# Side-chain replacements in an antibody Fv against a bacterial HTH crp-type domain-containing protein

The antibody Fv covered a mostly helical surface of its target, a bacterial HTH crp-type domain-containing protein. This surface was rich in arginines, interspersed with acidic and small residues, and extended into neighboring loops. Every structure and outcome described here was computed, and none was measured.

Target sequence: MLLDFSALMSQKTLTCPCRMQVTANLMQDMAQQLLFFNTKVRILAQKRLRDRLKIYLQTLTPDEKDCYSLPYTRTELADFLCVDRSALSRELCRMRDEGILDFSGAKIHLLNPKFLYGWN

Starting Fv: VH: QVQLVQSGAEVKKPGASVKVSCKASGYTFADHYMHWVRQAPGQGLEWMGYIDLYYDIIKYNEKFRGKATMTSDTSASTAYMELSSLRSDDTAVYYCAREDGEYHSLDYWGQGTTVTVSS VL: DIVMTQSPSTLSASVGDRVTITCKASQDIDTFVAWYQQKPGKAPKLLISDATKLASGVPSRFSGSGSGTEFTLTISSLQPDDFATYFCQQIMGSPWTFGQGTKLEIK

Here is the predicted structure of the unmutated complex.
């Protein structure tokens, strides 16, 4: 839905408290969109699925001590990362086998924090 | 075209070591996992482990931990597997196999290296 | 460990027959199965990835199906070149176990 920017910027509406709130809400929404697209671009610039997953997990706030609850199903996460669901599931299994993380449904437990926070 | 060429057959005495090589060509070596699979005479296939050539991570089948050591030389596009403290039941054909990047099956195999352990 | 059980262990058939080899997993492995063909003295050759995906250069008479715990390899019309040993492999998790193999022999 497009707002009438001309009406919003008129001198009368600029001093109205409700117009100030609408303008502030628009700026917050635009900033959130810029952050989302910046994150998406950073993810898609990675050639390896594991590196895409690393950047994605870095954007999340853990529930507790290296535990993450994802807002996506496996299929939704695969779509977000632009890979097949089977490819994502296989990579998660591989990372579990290597002792990097464990997972159950939408929950991920980071077993090796160096994966996200680096060594080197 | 992808090709995996393994070192030649080996005959060893019990207690010795052997190092099998697998030279890769026709693709970017570090972009694919390399697996090792053995086949004892008249038996089926047995997965030994893989090396992640990009992250330098090795996953062994626990049955072979301590027996097998997997290494690589990226500059030579060559993977190695060393078997230590050889016993007669280590007699087998040892294959290297490349993991496909799309479906993660073993899409190209070396010709196999026969290791025979006899007194 | 995920156990892959193939059946039958040995199968006798004639040229032109339709044959089916079954592989059962001890737990749900989604579609994470590969099928291989091995002739005596040769390395295995990939036939099927991801339970159903025909590998490059493999004749269309080969097909795979299944998901979860039961998988099949089907050869719709046997050719002389198809007499070999067939293996399934699970690629869900370590160790990447193979089935015990099915030897397909000429009747």
């Amino acid at each position: 839905m497009l707002l009438d920017f001309s009406a919003l910027m008129s001198q009368k509406t600029l001093t109205c408290p409700c117009r100030m709130q609408v303008t502030a809400n628009l700026m917050q929404d635009m900033a959130q969109q810029l952050l989302f697209f910046n994150t998406k671009v950073r993810i898609l610039a990675q050639k390896r699925l594991r590196d895409r997953l690393k950047i994605y997990l870095q954007t999340l706030t853990p529930d507790e001590k290296d535990c993450y609850s994802l807002p996506y199903t496996r299929t939704e996460l695969a779509d977000f990362l632009c890979v097949d669901r089977s490819a994502l599931s296989r990579e998660l299994c591989r990372m579990r086998d290597e002792g990097i993380l464990d997972f159950s449904g939408a929950k991920i437990h980071l077993l090796n924090p160096k994966f996200l926070y680096g060594w080197n | 075209q992808v090709q995996l060429v393994q070192s030649g057959a080996e005959v060893k005495k019990p207690g010795a070591s052997v190092k099998v090589s697998c030279k890769a060509s026709g693709y970017t070596f570090a972009d694919h996992y390399m697996h090792w699979v053995r086949q004892a005479p008249g038996q089926g296939l047995e997965w030994m482990g893989y090396i992640d050539l990009y992250y330098d991570i090795i996953k062994y089948n626990e049955k072979f931990r301590g027996k097998a050591t997997m290494t690589s030389d990226t500059s030579a596009s060559t993977a190695y597997m060393e078997l230590s403290s050889l016993r007669s039941d280590d007699t087998a054909v040892y294959y290297c196999a490349r993991e496909d990047g799309e479906y993660h099956s073993l899409d190209y195999w070396g010709q196999g290296t026969t290791v025979t352990v006899s007194s | 460990d995920i156990v892959m059980t193939q059946s039958p262990s040995t199968l006798s058939a004639s040229v032109g027959d339709r044959v089916t080899i079954t592989c059962k997993a001890s737990q749900d492995i989604d579609t994470f199965v590969a099928w291989y063909q091995q002739k005596p003295g040769k390395a295995p050759k990939l036939l099927i990835s991801d339970a159903t995906k025909l590998a490059s250069g493999v004749p269309s008479r080969f097909s795979g199906s299944g998901s979860g715990t039961e998988f099949t390899l089907t050869i719709s019309s046997l050719q002389p070149d198809d007499f070999a040993t067939y293996f399934c492999q699970q690629i869900m998790g370590s160790p990447w176990t193979f089935g015990q193999g099915t030897k397909l022999e000429i009747k």

Residues are numbered sequentially along each chain rather than by an antibody scheme. Initially, heavy-chain Asp31, Asp52 and Glu99 formed salt bridges with target Arg48, Arg50 and Arg94, respectively, and light-chain Asp50 paired with target Arg90. Each variant was compared with its parent, the best design up to that point.

## 1. Light-chain Phe32 to Met

With light-chain Phe32 changed to Met, the variant came out ahead in the prediction and became the parent. In CDR-L1, the ring had rested against target Ser86 and Arg90, whereas methionine lay along Ser89, Arg90 and Cys93. Its flexible side chain may have followed the helix surface better than the rigid ring. Elsewhere, heavy-chain Tyr50 switched its hydrogen bond from target Glu98 to Asp97, and heavy-chain Tyr33 engaged the glutamate.

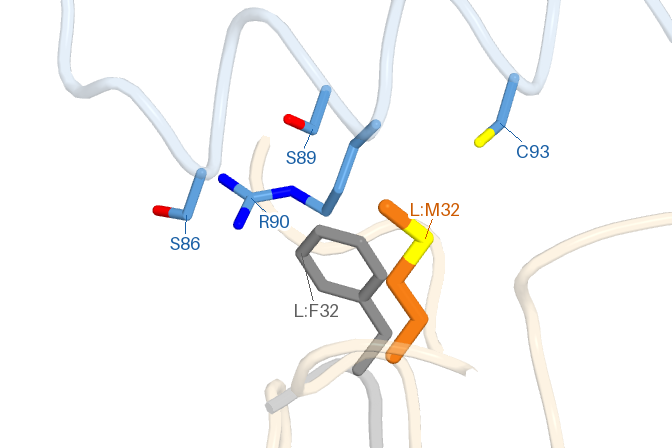
Light-chain Phe32 to Met is shown with the old side chain in gray, the new one in orange, and target Ser86, Ser89, Arg90 and Cys93 in blue. Each close-up shows one of several predicted models, with close polar atoms joined by dashes; the discussion ignores those that don't recur across predictions.

## 2. Light-chain Asp50 to Gln

The light-chain Asp50 to Gln variant was expected to be a weaker binder and was dropped. The CDR-L2 aspartate had formed a salt bridge with target Arg90, while glutamine found no lasting partner. Heavy-chain His104 gained a hydrogen bond to that arginine, which apparently could not make up for the lost charge pair.

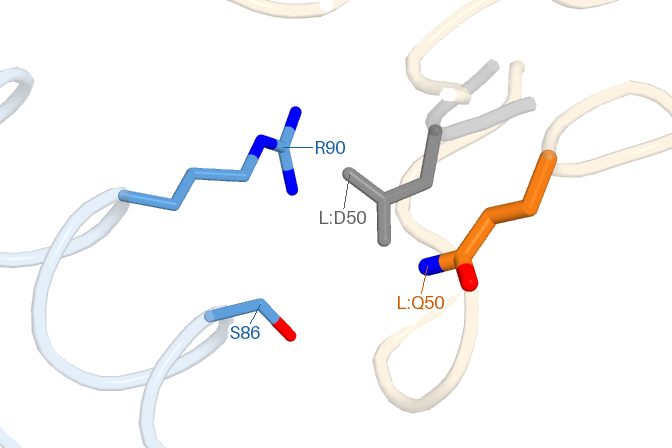
Light-chain Asp50 to Gln is shown beside target Ser86 and Arg90.

## 3. Heavy-chain Tyr103 to Phe

Changing heavy-chain Tyr103 to Phe left predicted binding about the same, so the parent was retained. Either ring at this CDR-H3 position lay against target Arg90, suggesting that the hydroxyl contributed little.

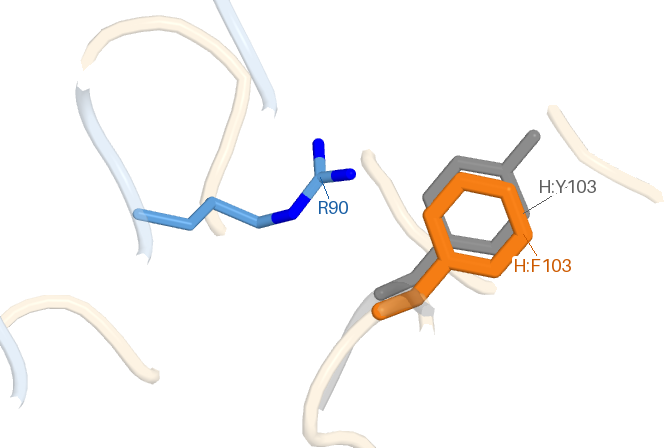
Heavy-chain Tyr103 to Phe appears with target Arg90.

## 4. Heavy-chain Glu99 to Asp, light-chain Met92 to Lys and Pro95 to Thr

Combining heavy-chain Glu99 to Asp with light-chain Met92 to Lys and Pro95 to Thr put the variant far behind in the prediction, and it was discarded. The shorter acid in CDR-H3 lost the salt bridge to target Arg94, and lysine in CDR-L3 lost methionine's packing against target Cys93. Light-chain position 95 had no stable target contact before or after. The binder also shifted on the target, and no single replacement could be blamed.

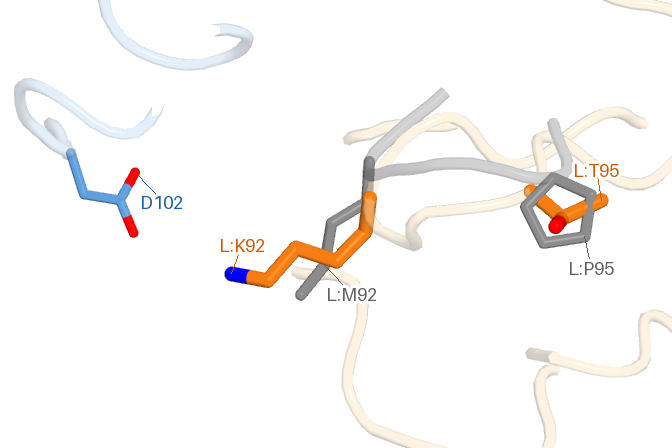
Light-chain Met92 to Lys and Pro95 to Thr are shown with target Asp102, with the parent superimposed on the new pose.

## 5. Heavy-chain Asp31 to Gln and Lys59 to Asn, light-chain Asp30 to Gln

A variant carrying heavy-chain Asp31 to Gln and Lys59 to Asn, plus light-chain Asp30 to Gln, was expected to bind more weakly and was not kept. Light-chain position 30 traded a salt bridge with target Arg85 for a glancing contact with Ser89. Heavy-chain position 59 lost its hydrogen bond to the backbone of target Asp97, and heavy-chain position 31 its faint contact with target Arg48. The lost polar interactions plausibly mattered, but their effects were not separated.

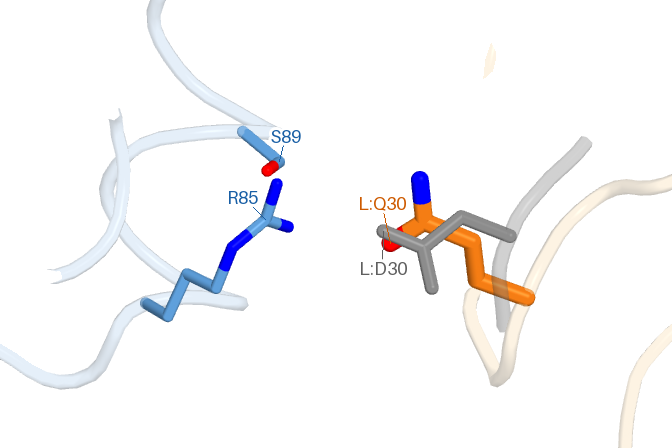
Light-chain Asp30 to Gln is drawn with target Arg85 and Ser89.

## 6. Light-chain Met32 to Val

Light-chain Met32 to Val came out far behind in the prediction, and methionine stayed. Valine still met target Arg90 but no longer reached Ser89 or Cys93. Together with the phenylalanine comparison, this suggested that the site favored length and flexibility over hydrophobicity alone.

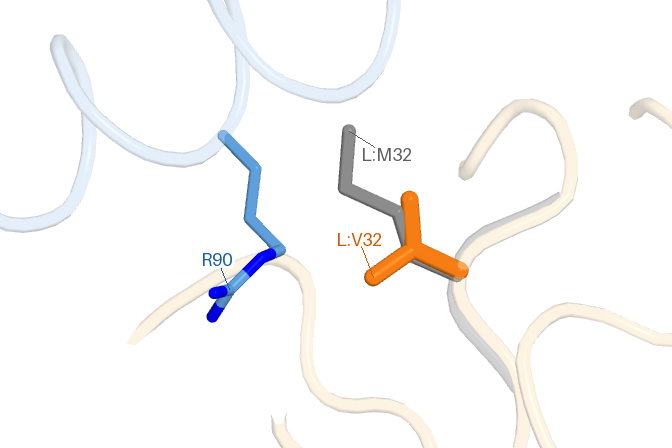
Light-chain Met32 to Val is shown near target Arg90, with the parent superimposed on the new pose.

## 7. Light-chain Gly93 to Tyr

The light-chain Gly93 to Tyr variant came out level with the parent in the prediction and was not adopted. The CDR-L3 glycine had only grazed target Asp97. Tyrosine lay against target Arg96, which also gained a hydrogen bond to the backbone of light-chain Met92. Meanwhile, heavy-chain Tyr33 lost its hold on target Glu98, so gains and losses may have balanced.

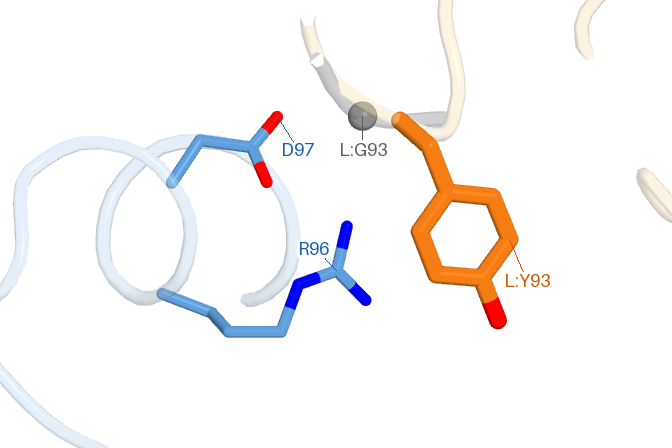
Light-chain Gly93 to Tyr appears beside target Arg96 and Asp97.

## 8. Heavy-chain Asp52 to Phe

Predicted binding was essentially unchanged by heavy-chain Asp52 to Phe, and the parent stood. In the parent, this CDR-H2 aspartate sat near the like charge of target Glu98, while phenylalanine merely brushed target Arg48. Any relief of repulsion may have been offset elsewhere, since light-chain Asp30 lost its salt bridge with target Arg85.

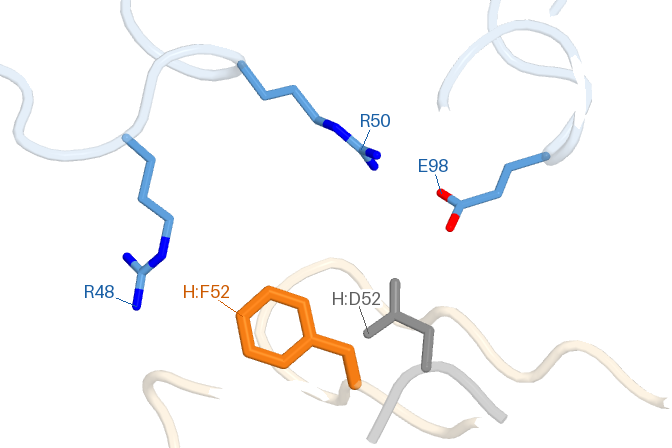
Heavy-chain Asp52 to Phe is shown with target Arg48, Arg50 and Glu98.

## 9. Heavy-chain Tyr50 to Lys

Heavy-chain Tyr50 to Lys was expected to give a much weaker binder and was rejected. The CDR-H2 tyrosine had hydrogen-bonded to target Asp97 and rested against Glu98. Although lysine might seem suited to those acids, the variant could not be placed reliably on the target, leaving its contacts unknown. The ring may have provided a shape that positive charge could not replace.

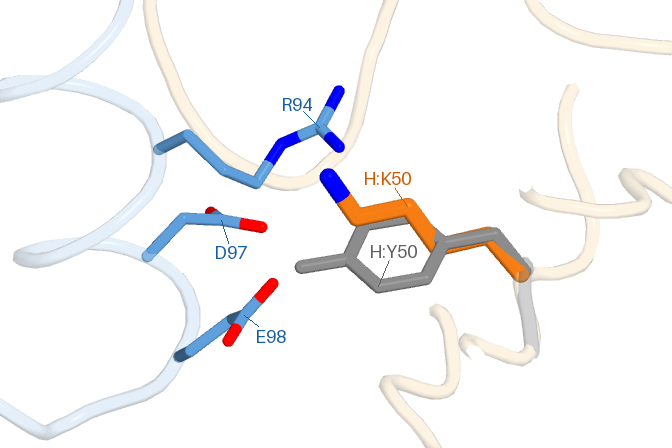
Heavy-chain Tyr50 to Lys is shown with target Arg94, Asp97 and Glu98, with the variant superimposed on the parent's pose.

## 10. Heavy-chain His104 to Gln

The heavy-chain His104 to Gln variant came out ahead in the prediction and became the parent, keeping light-chain Met32. Both side chains at this CDR-H3 position packed against target Arg90, so the local contacts did not explain the gain. Farther away, target Arg48 acquired a hydrogen bond with heavy-chain Tyr33 and a salt bridge with heavy-chain Asp52, while the hydrogen bond from heavy-chain Tyr50 returned to target Glu98.

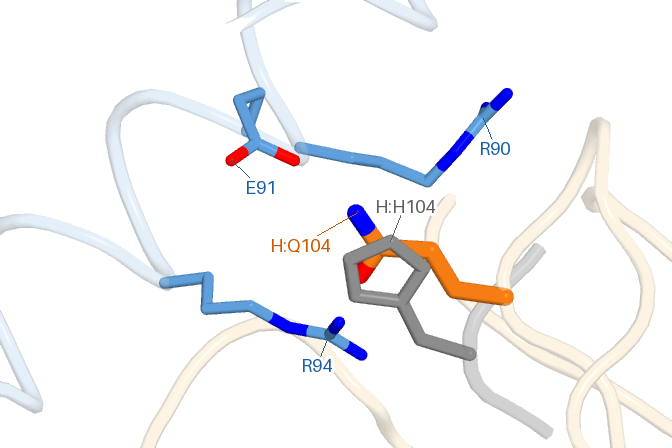
Heavy-chain His104 to Gln is drawn with target Arg90, Glu91 and Arg94.

## 11. Heavy-chain Asp31 to Tyr, Tyr55 to Phe and Tyr103 to Val

Together, heavy-chain Asp31 to Tyr, Tyr55 to Phe and Tyr103 to Val fell far behind in the prediction, and none was carried forward. The first exchanged a salt bridge with target Lys47, its partner in this parent, for packing. The second kept contact with target Arg50 but lost Arg48 and, lacking a hydroxyl, the hydrogen bond to Asp51. The third reduced a backbone hydrogen bond with target Arg90 to a marginal contact. These losses probably outweighed new contacts with target Ser86 and Ala87, though each replacement's share was unresolved.

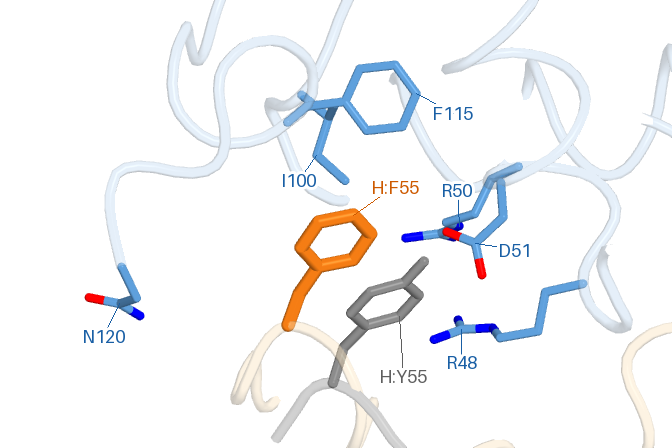
Heavy-chain Tyr55 to Phe appears among target residues including Arg48, Arg50 and Asp51.

## 12. Heavy-chain Glu102 to Tyr

With heavy-chain Glu102 changed to Tyr, the variant was expected to bind about as well as the parent, which was retained. The CDR-H3 glutamate had sat close to the negative charge of target Asp84. Tyrosine covered target Val83, Asp84 and Ala87 and hydrogen-bonded to both the side chain and backbone of Asp84, while its own backbone still bonded to target Arg90. The contacts did not explain why this brought no predicted gain, although light-chain Met92 lost a backbone hydrogen bond to target Arg96.

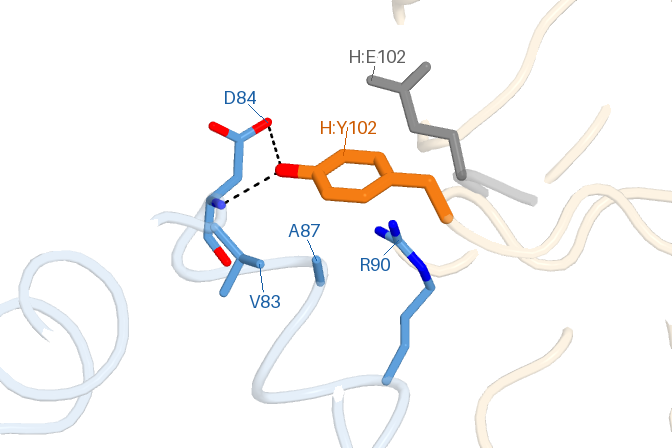
Heavy-chain Glu102 to Tyr is shown with target Val83, Asp84, Ala87 and Arg90.

## 13. Heavy-chain Asp52 to Ser and Glu102 to Tyr, light-chain Trp96 to Arg

Heavy-chain Asp52 to Ser and Glu102 to Tyr, combined with light-chain Trp96 to Arg, were expected to make a stronger binder, and all three passed into the new parent. The tyrosine repeated its contacts around target Asp84. Serine gave up the salt bridge to target Arg48, which paired with heavy-chain Asp31 instead. In CDR-L3, arginine replaced tryptophan's packing on target Arg94 with a nearby like charge, normally unfavorable. Because the tyrosine alone had been neutral, the gain presumably required at least one of the other replacements, but the contacts did not show how.

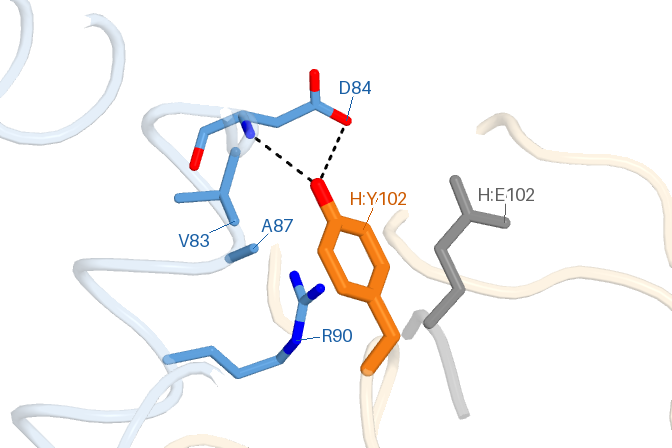
Heavy-chain Glu102 to Tyr is drawn in this variant beside target Val83, Asp84, Ala87 and Arg90.

## 14. Heavy-chain Tyr55 to Trp

Heavy-chain Tyr55 to Trp made no appreciable difference in the prediction, so tyrosine remained. Both rings in CDR-H2 lay against target Arg48 and Arg50. Tryptophan packed against target Asp51 instead of hydrogen-bonding to it, and its larger surface may have compensated for that bond.

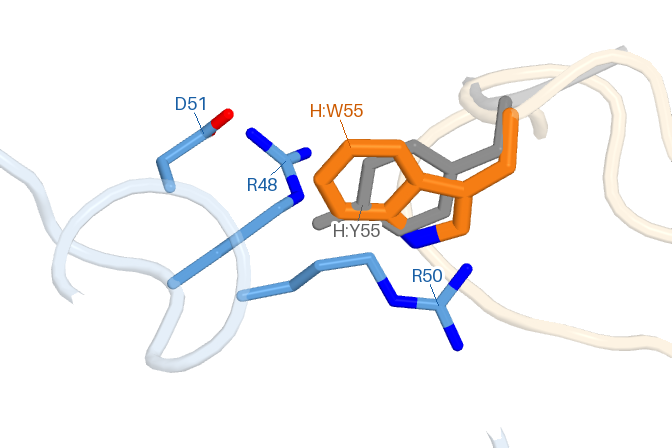
Heavy-chain Tyr55 to Trp appears with target Arg48, Arg50 and Asp51.

## 15. Heavy-chain Gly101 to Asp, light-chain Met32 to Phe and Arg96 to Pro

The variant with heavy-chain Gly101 to Asp and light-chain Met32 to Phe and Arg96 to Pro came out behind in the prediction and was set aside. Neither aspartate nor proline held a target contact, whereas their predecessors had been near target Arg94. Phenylalanine reached target Ser86, Ser89 and Arg90 but missed Cys93, and light-chain Ser94 lost its backbone hydrogen bond to target Asp97. The result fitted the earlier preference for methionine without isolating it.

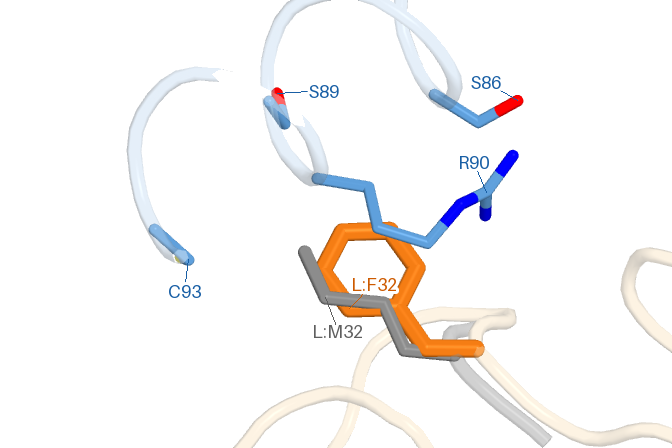
Light-chain Met32 to Phe is shown with target Ser86, Ser89, Arg90 and Cys93.

## The resulting design and the target's preferences

Variant 13 was the best design overall and was expected to be a much stronger binder than the starting Fv, with a confidently modelled interface. It carried heavy-chain Ser52, Tyr102 and Gln104 and light-chain Met32 and Arg96.

Final Fv: VH: QVQLVQSGAEVKKPGASVKVSCKASGYTFADHYMHWVRQAPGQGLEWMGYISLYYDIIKYNEKFRGKATMTSDTSASTAYMELSSLRSDDTAVYYCAREDGYYQSLDYWGQGTTVTVSS VL: DIVMTQSPSTLSASVGDRVTITCKASQDIDTMVAWYQQKPGKAPKLLISDATKLASGVPSRFSGSGSGTEFTLTISSLQPDDFATYFCQQIMGSPRTFGQGTKLEIK

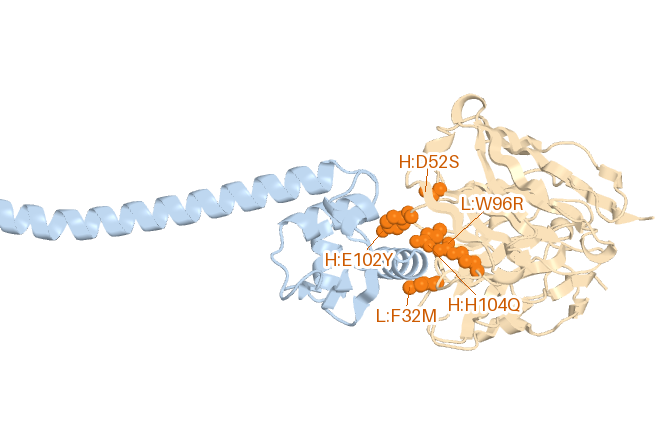
The final complex is shown with the target in pale blue, the binder in pale orange, and side chains that differ from the start as orange spheres.

The predictions favored acids placed to reach the target's arginines. The clearest case was light-chain Asp50 opposite target Arg90. Heavy-chain Glu99, heavy-chain Asp31 and light-chain Asp30 paired with target Arg94, Arg48 and Arg85, respectively, but were tested only in combinations. Around target Arg90, flexible, uncharged side chains were preferred at two sites: methionine at light-chain position 32 and glutamine at heavy-chain position 104.

Aromatic residues supplied much of the remaining modelled interface. Heavy-chain position 50 favored tyrosine over lysine against target Glu98, and heavy-chain position 55 accepted tyrosine or tryptophan against target Arg48 and Arg50. Heavy-chain Ser52 and Tyr102 and light-chain Arg96 were supported only as a set. The predictions argued against neutralizing light-chain Asp50, putting a short or rigid side chain at light-chain position 32, or removing several polar contacts without compensation. Extra aromatic contact alone brought no predicted advantage.